Engineer: The target is the BON domain of DR_0888, an uncharacterized Deinococcus radiodurans protein.

Target sequence: DTSRIAKAVLSAIRGNGELANNPIDVLQSGNSVILRGAVDSDHELRLAEQLARGVQGVSGVDISGLRVAQ

Starting minibinder: SIEESRQERIAILQEFLQYLENLRAELEAAGKPELEELLELAEEAIEIAKEILRGLDRDDSQSPEVQEQIFINISSLVDVFRAVQAKLDQL

Structure prediction before any mutation:
């Protein structure tokens, strides 16, 4: 059962045209999120983090599970 | 800063570990045979979360090798936790 924060973060990521087709998953930890998956560039990695941090209620974002796919 | 980012990651993982420990404790207290697989998955997730925290606590935590292991362990944690959620949904 996904939480409201994780759903909102995933929605923000899925709604962004640069990230919509990247395989990114979101795990909620309290009011923080852990991102796992792949993006196409360092720009997209930073964008995913910023989108997650921009969601109301998010207190922290762990991107250690994100990788730029080669 | 690198140290601030590391501390944020530790805090996030410690919060998640506490959630998993609470779940494990409830499953053990219930003591029902049909919850054994769920208990085993929760225990696996706990061990992976602890391994991530150990990696973040290493003197060489910023090395590519340790960061690669953390990446692998985060991916595994998500996979195992999704299995936990699937079992919970079956109840």

Analyst: All structures and binding outcomes here come from computed models of the complex, not from measurements.

Engineer: What does F81V do to the binder?

Analyst: Predicted affinity rises, and this candidate becomes the template. On helix 3, valine rests against target L27 as phenylalanine did, while binder S75 stops packing against target R36. A smaller hydrophobic group may fit more easily, though the contacts show no clear cause.

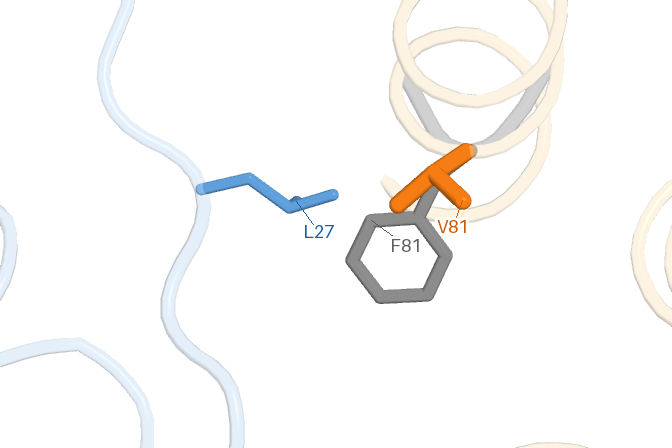
F81V beside target L27, with the old side chain gray, the new one orange and target residues blue. Only one of the repeated predictions is pictured each time, with dashes for its possible hydrogen bonds; the discussion ignores those that don't recur across predictions.

Engineer: What about E8N/F16M, on helix 1?

Analyst: The pair is predicted to bind worse. N8 loses the salt bridge to target R53 and the packing against G60, whereas M16 preserves the contacts with target L27 and S29. The lost charge is a plausible cause, but the two effects cannot be separated.

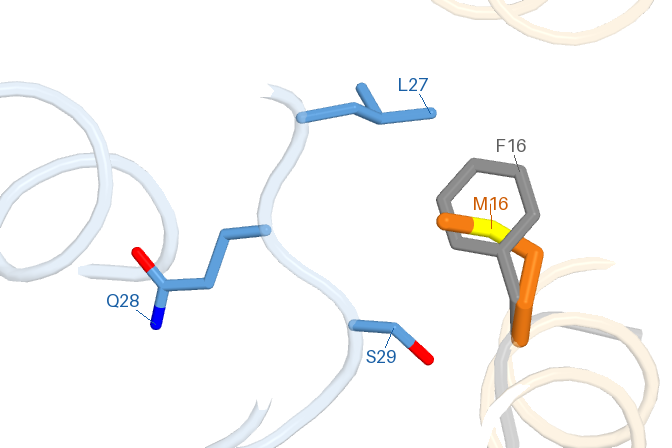
F16M with target L27, Q28 and S29.

Engineer: And F16V alone?

Analyst: Predicted affinity falls. Valine still touches target S29 but loses the backbone hydrogen bond to it, and appears too short to reach target L27. Among other shifts, binder I12 also loses its hydrogen bond to target S29.

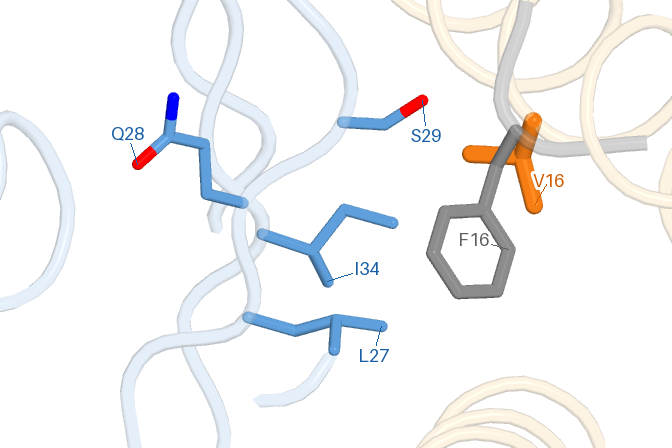
F16V with target L27, Q28, S29 and I34.

Engineer: How does F71S fare on helix 3?

Analyst: It is predicted to bind worse. The ring lay across target G65, L66 and R67; serine instead hydrogen-bonds to R67 and the S64 backbone. Those bonds compete with water and probably cannot repay the lost packing.

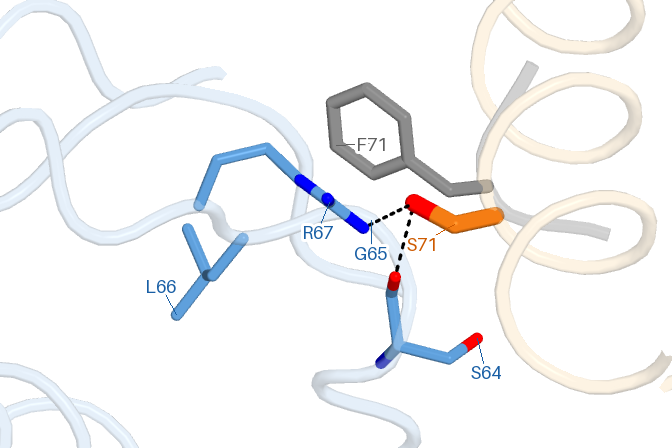
F71S with target S64, G65, L66 and R67.

Engineer: What happens with E15G/S75D?

Analyst: Predicted affinity is about level, so the template stays. Binder position 15 gives up its contact with target G30 and only grazes S29. Binder D75 keeps the backbone hydrogen bond to target R36 and adds a salt bridge. A loss and a gain may cancel, or both may matter little.

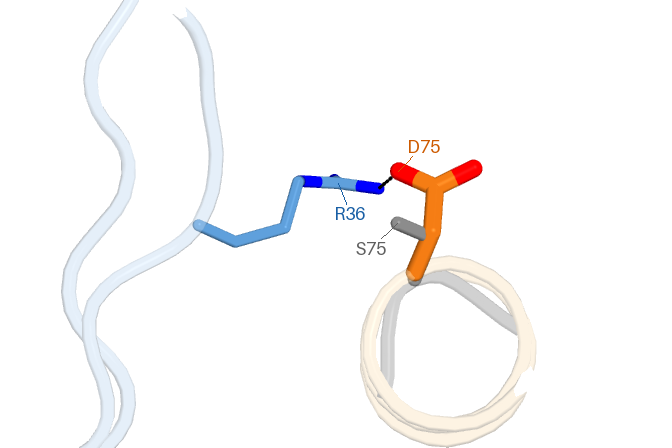
S75D with target R36.

Engineer: And R9K/L13I?

Analyst: This candidate is predicted to bind worse. Locally, little changes: K9 still leans on target D62, and position 13 remains at the fringe of target I34 and D62. However, binder I12 and F16 both lose their backbone hydrogen bonds to target S29, suggesting that helix 1 sits less well.

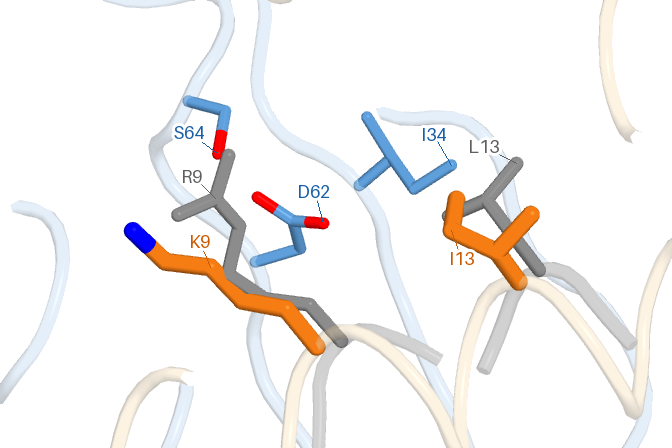
R9K/L13I with target I34, D62 and S64.

Engineer: What does V78Q do?

Analyst: Predicted affinity falls sharply. Valine on helix 3 packed against target R36, and with glutamine the binder has no reliable placement. A longer, polar side chain may not fit there, but the model is too uncertain to show why.

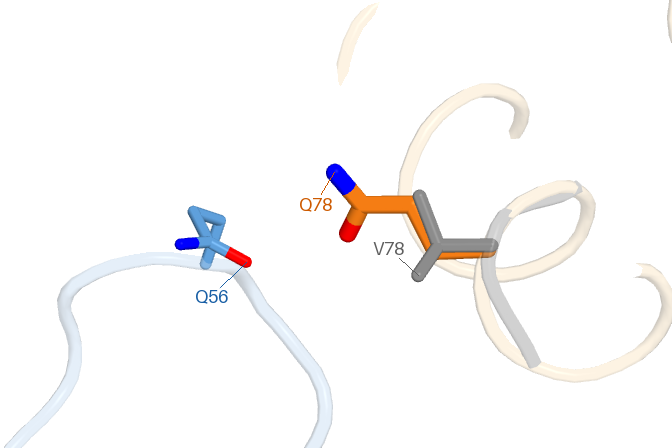
V78Q, with the old binder overlaid on the new pose and target Q56 drawn.

Engineer: And next door, D79Y?

Analyst: It is predicted to bind far worse. Aspartate formed a salt bridge with target R36, which neutral tyrosine cannot make, and the binding arrangement becomes uncertain.

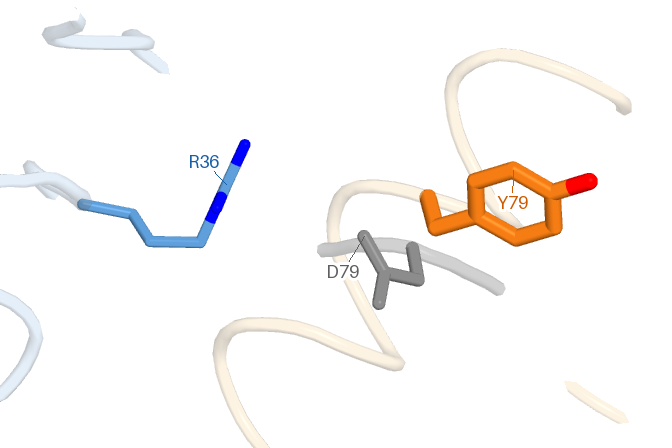
D79Y with target R36.

Engineer: How about D79W?

Analyst: Predicted affinity again falls steeply, with no dependable pose. Aromatic rings can stack on arginine, yet neither ring replaces the aspartate facing target R36. The position probably needs negative charge, small size or both.

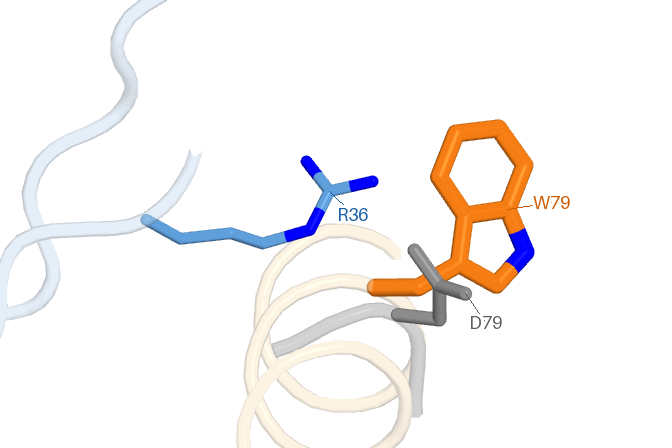
D79W with target R36.

Engineer: What about E8W?

Analyst: That candidate is predicted to bind much worse. Tryptophan gives up the salt bridge to target R53 and the contact with G60, merely brushing S59. Binder I12 also comes away from target V61 and D62. Together with the candidate containing E8N, this suggests that the charge pair helps anchor helix 1.

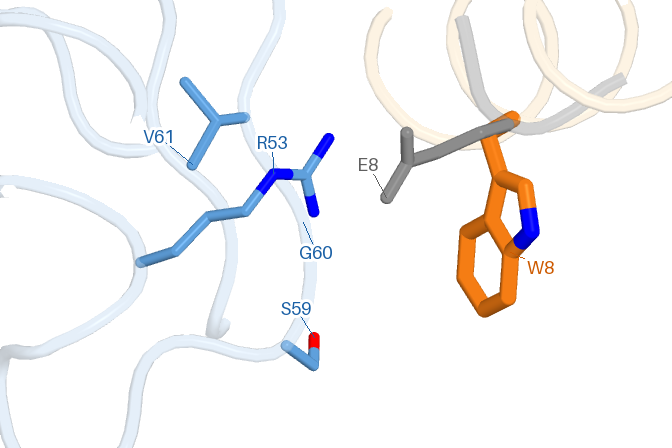
E8W with target R53, S59, G60 and V61.

Engineer: How does I74Y/R82F compare?

Analyst: Predicted affinity falls. Y74 keeps target I34, leaves G65 for D62 and S64, and hydrogen-bonds to D62. F82 packs against target D25 and L27, replacing a salt bridge to D25 and a hydrogen bond to the V26 backbone. Binder I12 again loses target V61 and D62, so tyrosine may crowd it, though either mutation could be responsible.

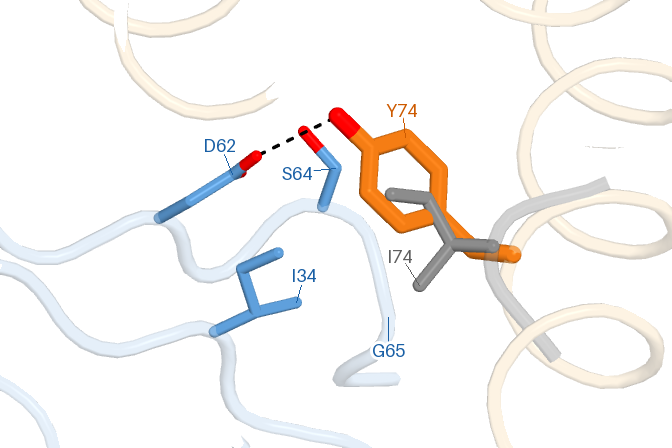
I74Y with target I34, D62, S64 and G65.

Engineer: And R9K/R82Q?

Analyst: Predicted affinity rises slightly, and both mutations join F81V in the template. K9 keeps the contact with target D62. Q82 loses arginine's polar bonds and only skims target D25 and R36, while binder S75 and L77 now pack against target R36 and L27, respectively. Helix 3 may settle more closely, but neither mutation can take the credit alone.

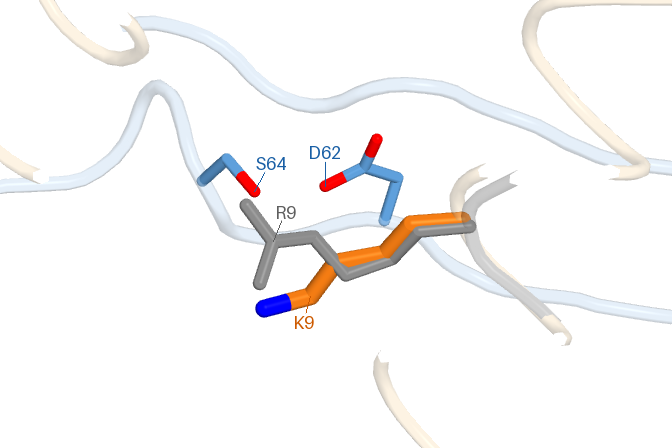
R9K with target D62 and S64.

Engineer: What does L77M do on that template?

Analyst: It is predicted to bind worse, though with some doubt, so leucine stays. Leucine sat against target L27, whereas methionine makes only glancing contact with L27 and I34. The branched shape may suit this hydrophobic patch better.

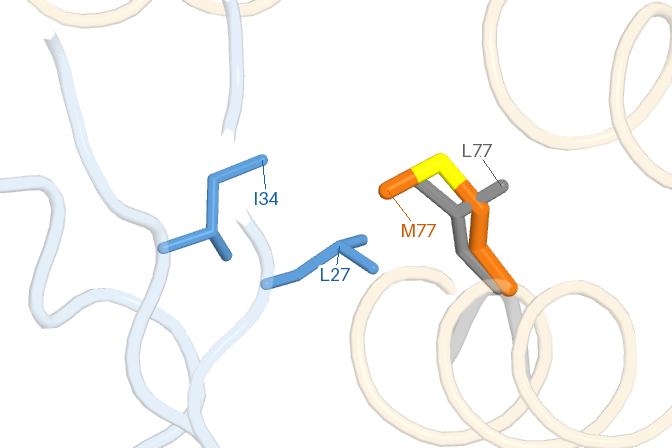
L77M with target L27 and I34.

Engineer: And L13H?

Analyst: This candidate is predicted to bind better and becomes the template. Leucine hardly reached target I34 and D62; histidine packs against the first and hydrogen-bonds to the second. Meanwhile, binder I74 shifts from target I34 to S64. A polar ring seems to suit this boundary between hydrophobic and charged surface, offering a side-chain bond that neither leucine nor isoleucine can.

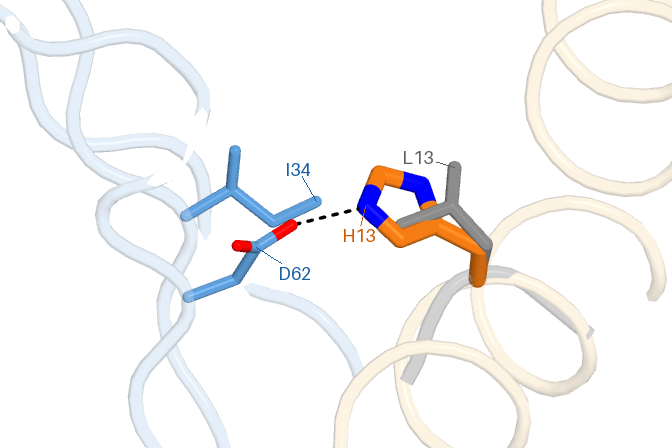
L13H with target I34 and D62.

Engineer: What about I12V?

Analyst: Predicted affinity hardly moves, and isoleucine stays. Valine retains the backbone hydrogen bond to target S29 and the packing with S32 and I34, but loses G60, V61 and D62. Those contacts seem dispensable here, which cautions against blaming earlier declines on their loss.

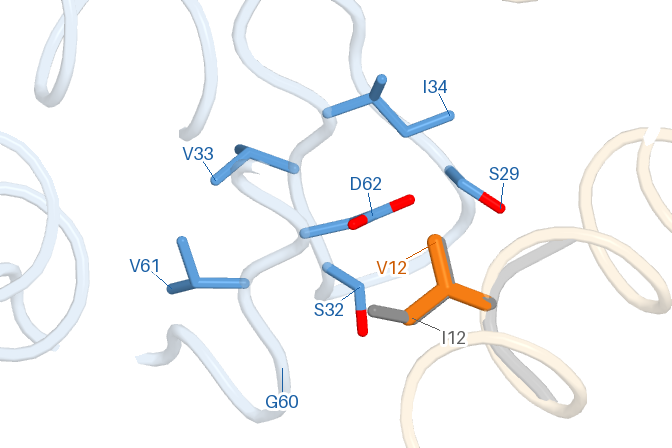
I12V with target S29, S32, I34, G60, V61 and D62.

Engineer: And K9H?

Analyst: It is predicted to bind about as well, so the template keeps lysine. Both side chains lie against target D62, and histidine trades a hydrogen bond with target S64 for one with D62, apparently an even exchange.

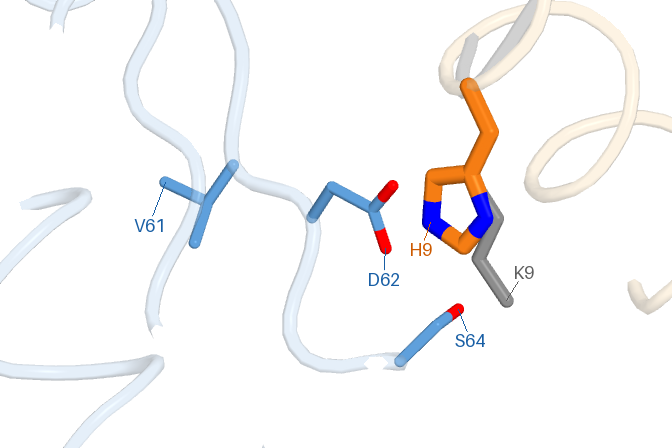
K9H with target V61, D62 and S64.

Engineer: Which candidate comes out best overall?

Analyst: The one carrying R9K/L13H/F81V/R82Q. It is predicted to bind far better than the start, with a confidently modelled interface.

Its sequence: SIEESRQEKIAIHQEFLQYLENLRAELEAAGKPELEELLELAEEAIEIAKEILRGLDRDDSQSPEVQEQIFINISSLVDVVQAVQAKLDQL

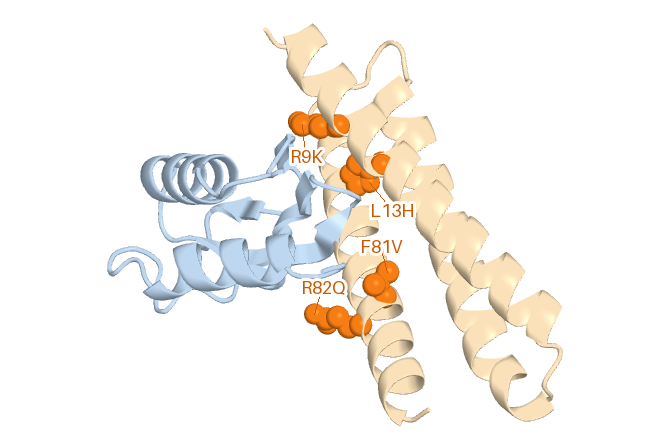
The final complex, with the target pale blue, the binder pale orange and the R9K/L13H/F81V/R82Q side chains as orange spheres.

Engineer: So what does this target want from a binder?

Analyst: The predictions favor two helices lying across its strands, with acidic residues facing its arginines. Binder E8 pairs with target R53, and binder D79 with target R36. Binder E68 also pairs with target R67, though no candidate tests it.

They also favor hydrophobic groups of particular sizes: phenylalanine at binder position 16 for target L27 and S29, another at 71 for target G65 to R67, and compact valines at 78 and 81 for target R36 and L27. Leucine is probably preferable at binder position 77, and histidine at 13 serves both target I34 and D62.

Binder position 9 accepts lysine or histidine, and 12 accepts isoleucine or valine. Positions 15, 75 and 82 look adaptable, though they change only in paired mutations. The predictions argue most strongly against aromatic replacements for binder E8 or D79 and against glutamine at 78, and also against shrinking binder F16 or F71.